# Fitting an antibody to a PqqD family protein

The surface this antibody Fv covers combines an exposed strand, neighbouring helices and loops, with hydrophobic side chains set among charged ones. It belongs to a PqqD family protein from an Acidobacteriota bacterium. Nothing here was made or tested, so structures and binding effects alike are predictions.

Target sequence: MIAITPATVLRRRSDVRYRRIEGEAVVLRQSAAEVLVLNEVGASVLDLADGERSVGEWIDALAEEYEGNSITLARDVLAFAAELAEAGLLEPVAGRSEP

Starting antibody: VH: EVQLVESGGGLIQPGGSLRLSCAASGLMSIQVNRSWVRQAPGKGLEWVSVIEVGDDTYYADSVKGRFTISRDNSKNTLYLQMNSLRAEDTAVYYCARSLFRGISWGQGTLVTVSS VL: DIQMTQSPSSLSASVGDRVTITCQASQDISDYLNWYQQKPGKAPKLLIYDATSLQTGVPSRFSGSGSGTDFTFTISSLQPEDIATYYCQQLYSSPNTFGQGTRLEIK

Structure prediction before any mutation:
Amino acid sequence: MIAITPATVLRRRSDVRYRRIEGEAVVLRQSAAEVLVLNEVGASVLDLADGERSVGEWIDALAEEYEGNSITLARDVLAFAAELAEAGLLEPVAGRSEP
Amino acid sequence: EVQLVESGGGLIQPGGSLRLSCAASGLMSIQVNRSWVRQAPGKGLEWVSVIEVGDDTYYADSVKGRFTISRDNSKNTLYLQMNSLRAEDTAVYYCARSLFRGISWGQGTLVTVSS
Amino acid sequence: DIQMTQSPSSLSASVGDRVTITCQASQDISDYLNWYQQKPGKAPKLLIYDATSLQTGVPSRFSGSGSGTDFTFTISSLQPEDIATYYCQQLYSSPNTFGQGTRLEIK
């Protein structure tokens, strides 16, 4: 089970492909037939999940780009990151989850 | 946290109509295959309908022509329009989402069709 | 439609026993099969996906095997909290049909 905190660093799994289409992300896994589509905010999370940025840095970047309640945004981004990791889109980077 | 919350259930007479809703919370949404599954009292799980990414829809024979699945991606909401309800449609209705590794379930909403 | 035949319909076992439930598909469904646990008054909980893969957070005493048409779900050492009804579901094609369920009780 993956505990996601603002210090956690996540990257896209290597078998995941995505492409932006009109702000959204169409996501495929190479080994599965299923397709997912993320909205514009979710697509921005995929862009940010580069194995270098922490989830806290995602929250900061999204807060600058999308106006909204910062406490609600932080909660939603953390929950979404956990969902994407559990779903097999993202994975933690070893040795980088705690600054 | 992302949660699935069903609503719109209730008591209705045979021949009536209900619209079920299933909302997901939060700014981020994932379009996935979305489905309705029902469970009559004391019975097993019955798949009812799916709307796939790309908007193709499929229905169990028991509900074809009476139920319509739809979604509103801007509201992160799934719907089931149920018309011409029958006593055998009495069940708890669950919405479900298929992710790559798992399926998320709502808590269910009860529909009772009785005179 | 693909029919899923689950066996047995009910089962009694003692704590510590090995429990086996089977599911047979009316056609080849590859490994597109899930196993669920449902406790009274609760939504079903996914235990096994893609026939053999354990869902995150599910105890290792649960396992699945099989492909094609014949699938097996196993609890290696039954615990009291495993009292539930268990279902298989095929995800090969719509409609994604369920088995009729197996009610598991503790002696």

Numbering is sequential along each chain. Antibody residues are labelled heavy or light, and all others belong to the target. Each mutant is built from and compared with the template, the best design so far.

## Mutant 1

Changing heavy S to P at position 29 (CDR-H1) and R to F at position 97 (CDR-H3) is predicted to impair binding severely. No reliable pose emerges. The serine hydrogen-bonds to target N39, and the arginine pairs with E83. Proline lacks a backbone NH and phenylalanine a charge, so either could be responsible.

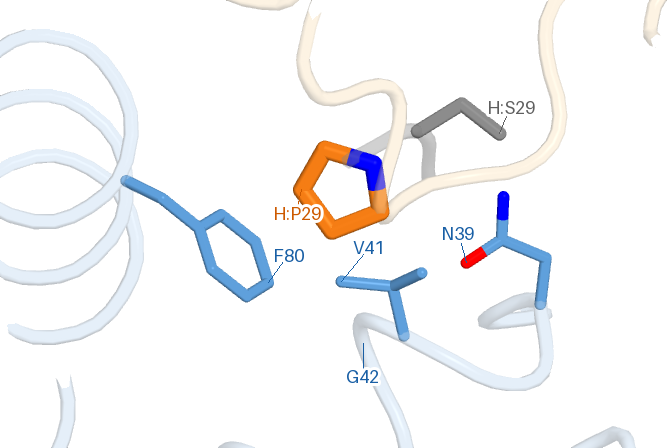
Heavy S29P near target N39, V41 and F80, with the old side chain gray, the new orange and the target blue. Only one of the repeated predictions is pictured each time, with dashes for its possible hydrogen bonds; the text counts only contacts that most of the models share.

## Mutant 2

With heavy I to K at position 30, the mutant is far inferior by the score. The isoleucine rests against target L36, L38 and F80, a hydrophobic patch that probably resists burying a charge. The lysine version has no dependable placement.

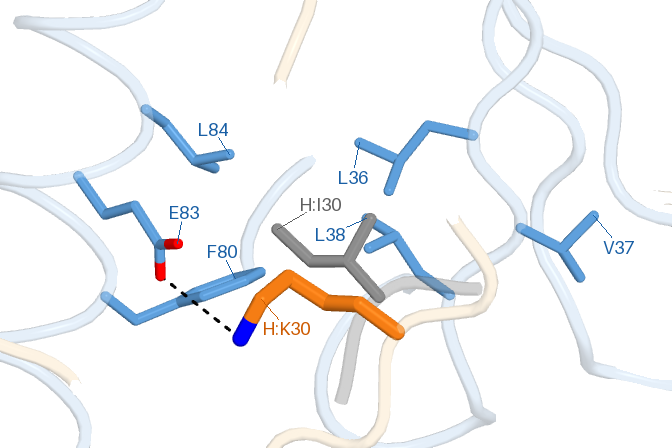
Heavy I30K beside target L36, L38 and F80.

## Mutant 3

Heavy F to G at position 100 leaves predicted binding about the same, and the template stays. The CDR-H3 ring contacts target V27, L28, R29, E34, L36 and L89, whereas glycine holds no steady contact and the antibody shifts. The lost packing does not explain such a neutral result.

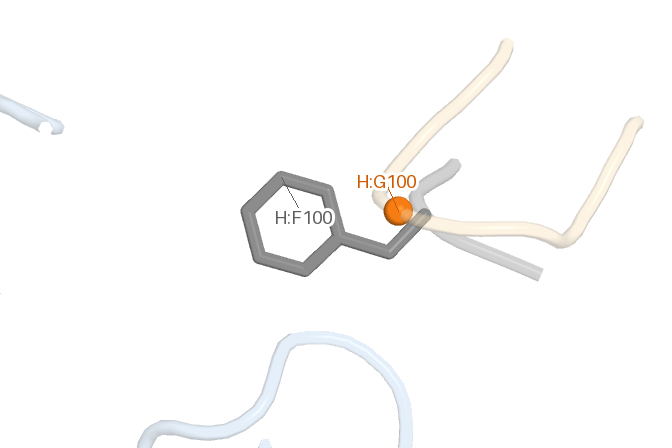
Heavy F100G, with the old antibody laid onto the new pose.

## Mutant 4

Heavy F to D at position 100 is inferior by the score. The pose becomes uncertain. Since glycine is tolerated, the likely trouble is bringing a charge to a partly hydrophobic site that also holds target E34.

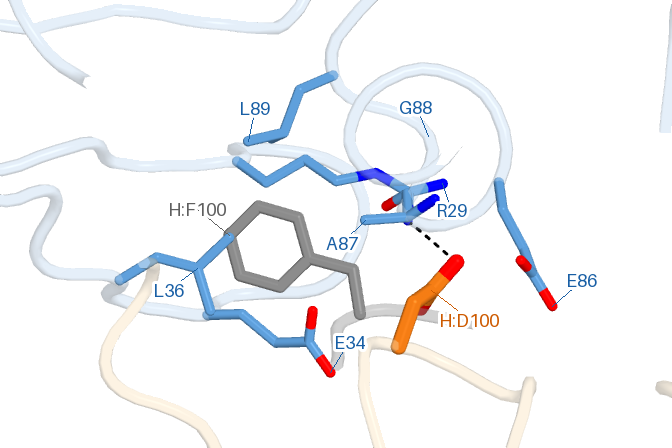
Heavy F100D near target R29, E34, L36 and L89.

## Mutant 5

Changing heavy Q to I at position 31 is predicted to improve binding, and this becomes the template. The glutamine lies against target V37, bonded backbone to backbone. In a shifted pose, the isoleucine instead meets L36, L38, E83 and L84, while heavy I30 gains a backbone bond with N39. Burying a nonpolar side chain among leucines plausibly helps.

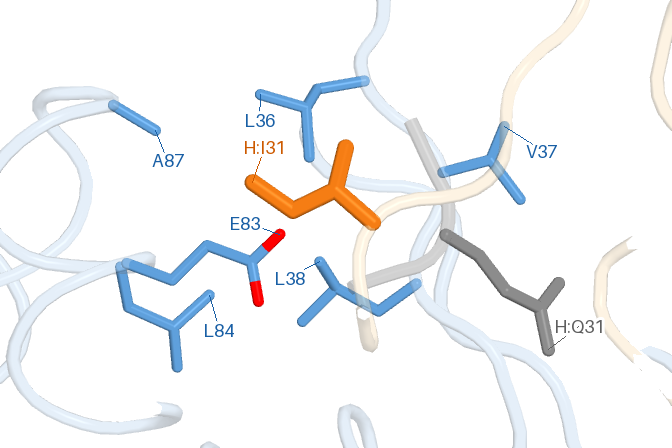
Heavy Q31I near target L36, L38, E83 and L84, with the old antibody laid onto the new pose.

## Mutant 6

Light D to E at position 50, in CDR-L2, is predicted to impair binding. Both acids form a salt bridge with target R29, and glutamate also leans against it. The longer side chain may disturb the fit elsewhere: heavy M28 loses V41, and heavy N33 replaces heavy R34 along the target strand.

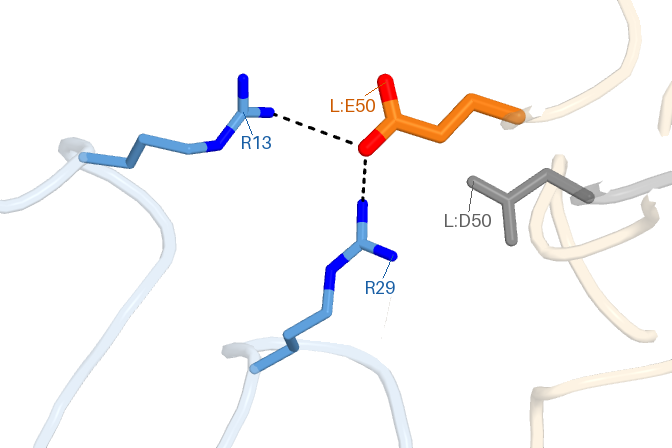
Light D50E beside target R13 and R29.

## Mutant 7

Three heavy changes, M to F at position 28, S to K at position 29 and S to K at position 98, make a mutant that is superior by the score. All are carried forward.

The pose shifts again. Where methionine touches target V41 and F80, the larger ring also reaches G42, V45, D76 and V77. Heavy K29 gives up serine's hydrogen bond to E83 but pairs its backbone with that of N39. Heavy K98 forms a salt bridge with E34, which serine only grazes. Fuller packing and charge pairing may both contribute.

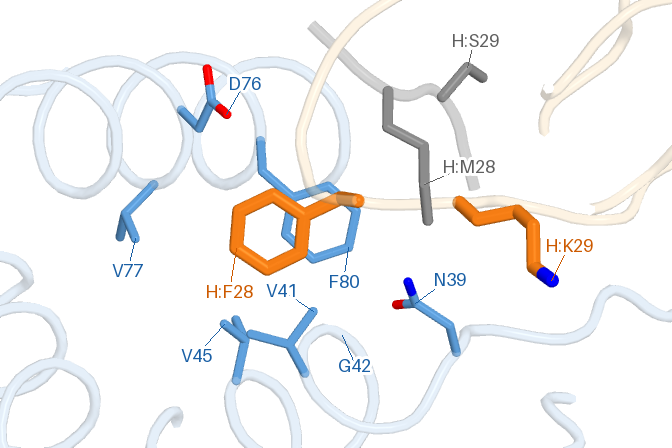
Heavy M28F and S29K near target N39, V41, V45 and F80, with the old antibody laid onto the new pose.

## Mutant 8

Heavy L to N at position 27, I to L at position 30 and V to F at position 53 are together far inferior by the score. No trustworthy pose remains. The originals pack against target V41 and D76, the L36/L38/F80 patch, and V35, respectively. Added polarity, altered branching or extra bulk could each spoil the fit.

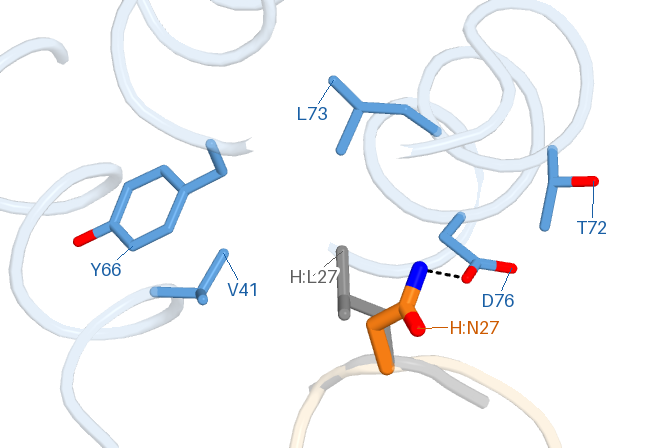
Heavy L27N near target V41, L73 and D76.

## Mutant 9

A large loss of predicted binding follows heavy F to K at position 100. Lysine leaves the ring's site around target V27, L36 and L89 and only brushes E86 and A87. Heavy R101 also loses its backbone bond to A87. Together with the aspartate result, this suggests that neither charge suits the position.

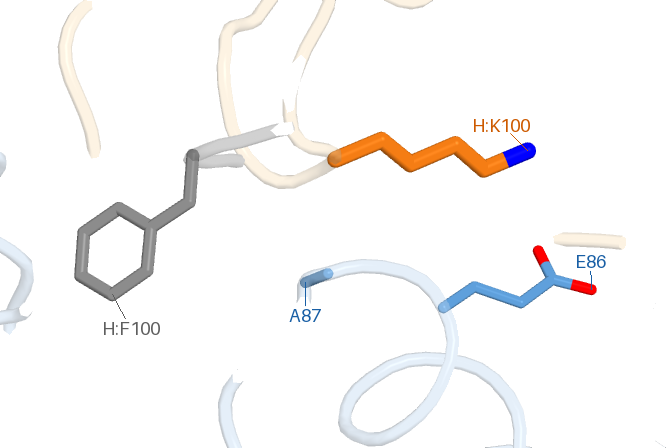
Heavy F100K near target E86 and A87, with the old antibody laid onto the new pose.

## Mutant 10

Combining heavy G to L at position 102 with light Y to K at position 32 is predicted to improve binding, giving a new template. Glycine scarcely reaches target A87, while leucine lies along E83, E86 and A87. Neither light residue makes steady contact. The added helix packing is a plausible cause, though the changes are not tested separately.

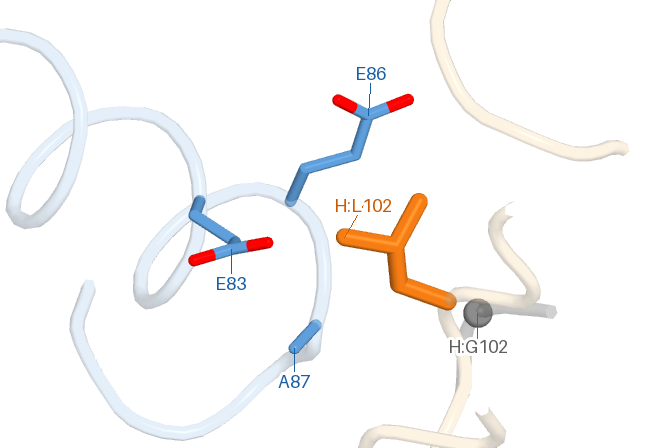
Heavy G102L beside target E83, E86 and A87.

## Mutant 11

Heavy I to V at position 30, R to Y at position 97 and L to S at position 102 prove inferior by the score. Valine keeps target L36 and L38 but falls short of F80. Tyrosine cannot maintain the salt bridge with E83, and serine loses leucine's packing on that same glutamate. Any of these losses could matter.

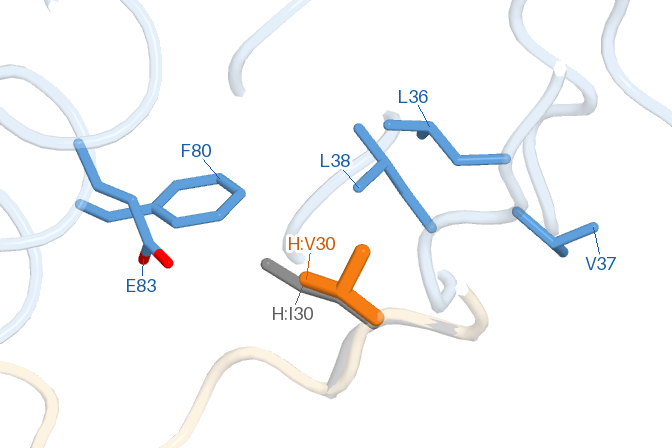
Heavy I30V near target L36, L38 and F80.

## Mutant 12

Heavy I to V at position 103 makes little difference to the score and is not kept. Neither side chain at this end of CDR-H3 engages the target steadily.

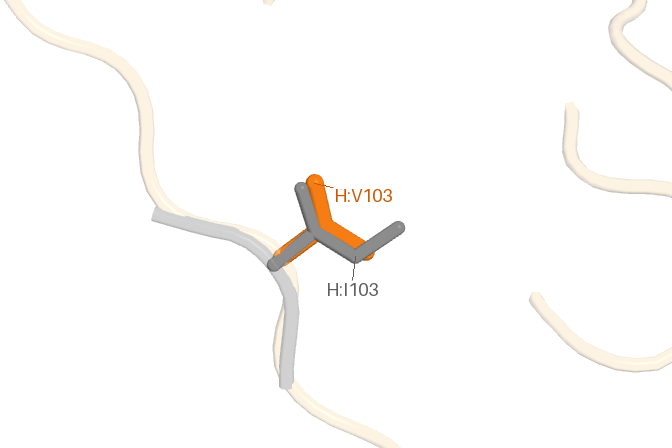
Heavy I103V, with no target residue close enough to draw.

## Mutant 13

Changing heavy F to V at position 28 is predicted to impair binding. Valine retains target V41, G42 and F80 but loses V45, D76 and V77. It seems too short to fill the space between these helices, which supports a role for the ring in mutant 7.

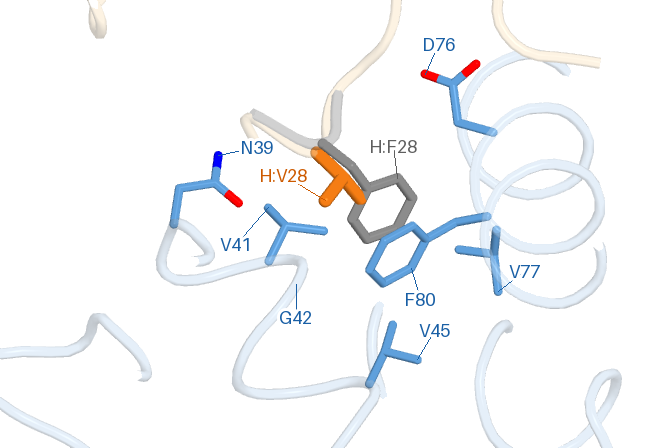
Heavy F28V among target V41, V45, V77 and F80.

## Mutant 14

Heavy V to A at position 32 is superior by the score and becomes the template. Alanine has less contact with target L36 than valine does. Heavy F100 gains L28, but it and heavy L99 lose A87, and heavy I30 loses L36. These contacts offer no clear explanation for the gain.

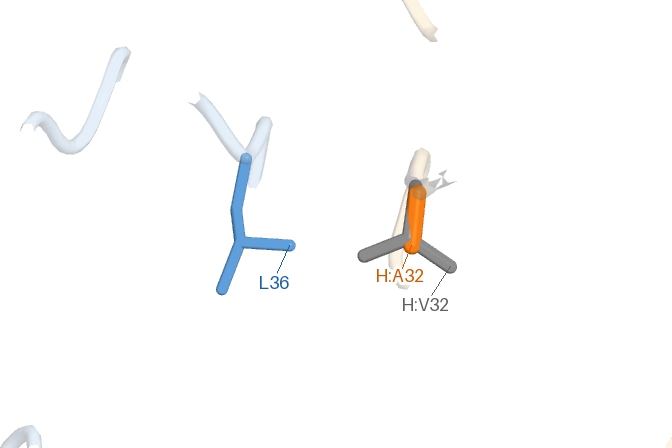
Heavy V32A beside target L36.

## Mutant 15

Predicted binding holds about level with heavy R to G at position 101, so the template is unchanged. Glycine keeps the backbone bond to target A87. It gives up arginine's packing on A87 and G88 but removes a positive charge near R13, effects that may cancel.

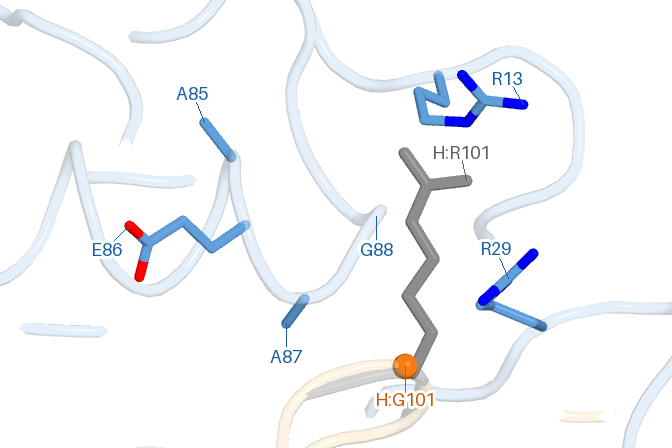
Heavy R101G near target R13, A87 and G88.

## Mutant 16

Heavy F to L at position 28 with I to E at position 31 is predicted to impair binding greatly. Leucine keeps the ring's contacts except target G42. In this template heavy I31 lies against V37 and bonds to its backbone, and glutamate does likewise. Such modest differences hardly explain the drop, although a charge beside a hydrophobic strand may be costly.

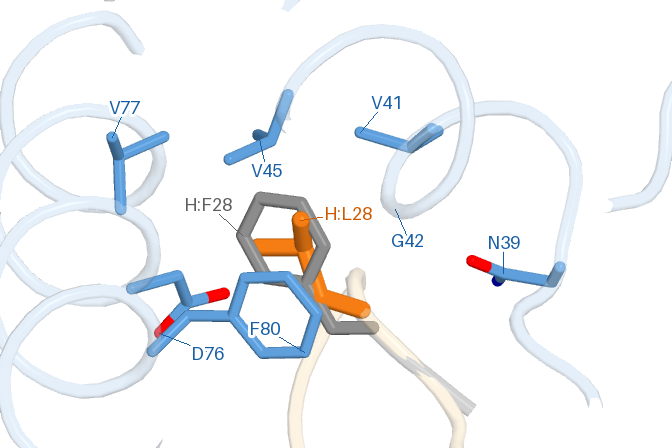
Heavy F28L among target V41, G42, V45 and F80.

## Mutant 17

Heavy I to V at position 103, now with light D to N at position 31, scores much like the template and is set aside. Neither position has lasting target contact before or after.

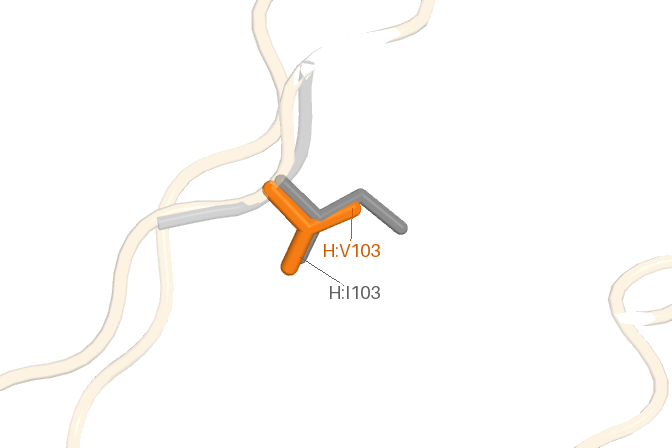
Heavy I103V, with no target residue within drawing range.

## Mutant 18

Light N to H at position 96 has no clear effect on predicted binding, and the template stands. Neither asparagine nor histidine at this CDR-L3 position touches the target consistently.

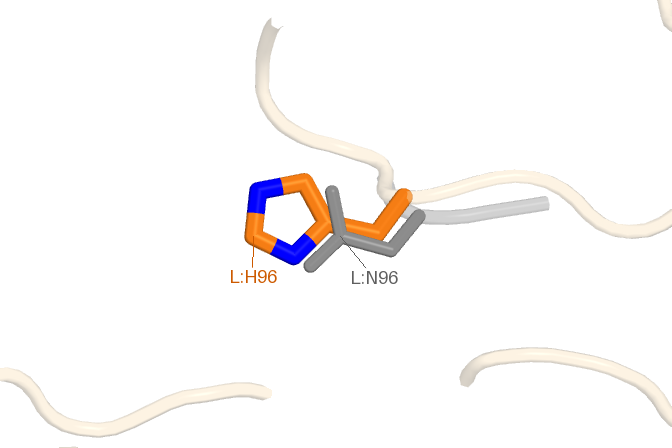
Light N96H, with no target residue near enough to show.

## What the predictions favor

The best design is mutant 14, far superior to the start by the score and with a confidently modelled interface. It carries heavy F28, K29, I31, A32, K98 and L102, plus light K32.

Final antibody: VH: EVQLVESGGGLIQPGGSLRLSCAASGLFKIIANRSWVRQAPGKGLEWVSVIEVGDDTYYADSVKGRFTISRDNSKNTLYLQMNSLRAEDTAVYYCARKLFRLISWGQGTLVTVSS VL: DIQMTQSPSSLSASVGDRVTITCQASQDISDKLNWYQQKPGKAPKLLIYDATSLQTGVPSRFSGSGSGTDFTFTISSLQPEDIATYYCQQLYSSPNTFGQGTRLEIK

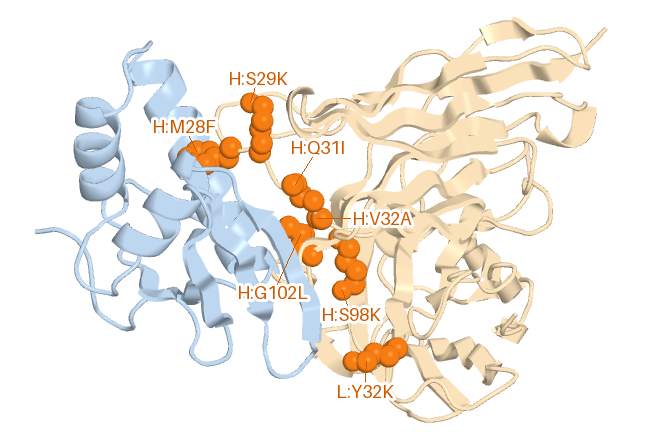
The final complex, with the target pale blue, the antibody pale orange and changed side chains as orange spheres.

The predictions favor an interface carried by CDR-H1 and CDR-H3. Heavy 28 suits a large hydrophobic ring among target V41, V45, V77 and F80, and heavy 30 an isoleucine against L38 and F80. Heavy 29 and 31 supply backbone bonds to N39 and V37, with isoleucine preferred over glutamine at 31 and alanine over valine at 32.

In CDR-H3, positive side chains at heavy 97 and 98 complement target E83 and E34, and leucine at heavy 102 covers the helix near A87, though these are only tested alongside other changes. Heavy F100 packs broadly, yet avoiding charge there appears more important than keeping the ring.

The changes to avoid are lysine at heavy 30, aspartate or lysine at heavy 100, a side chain as small as valine at heavy 28, and lengthening light D50. Conservative changes away from the interface offer little predicted benefit.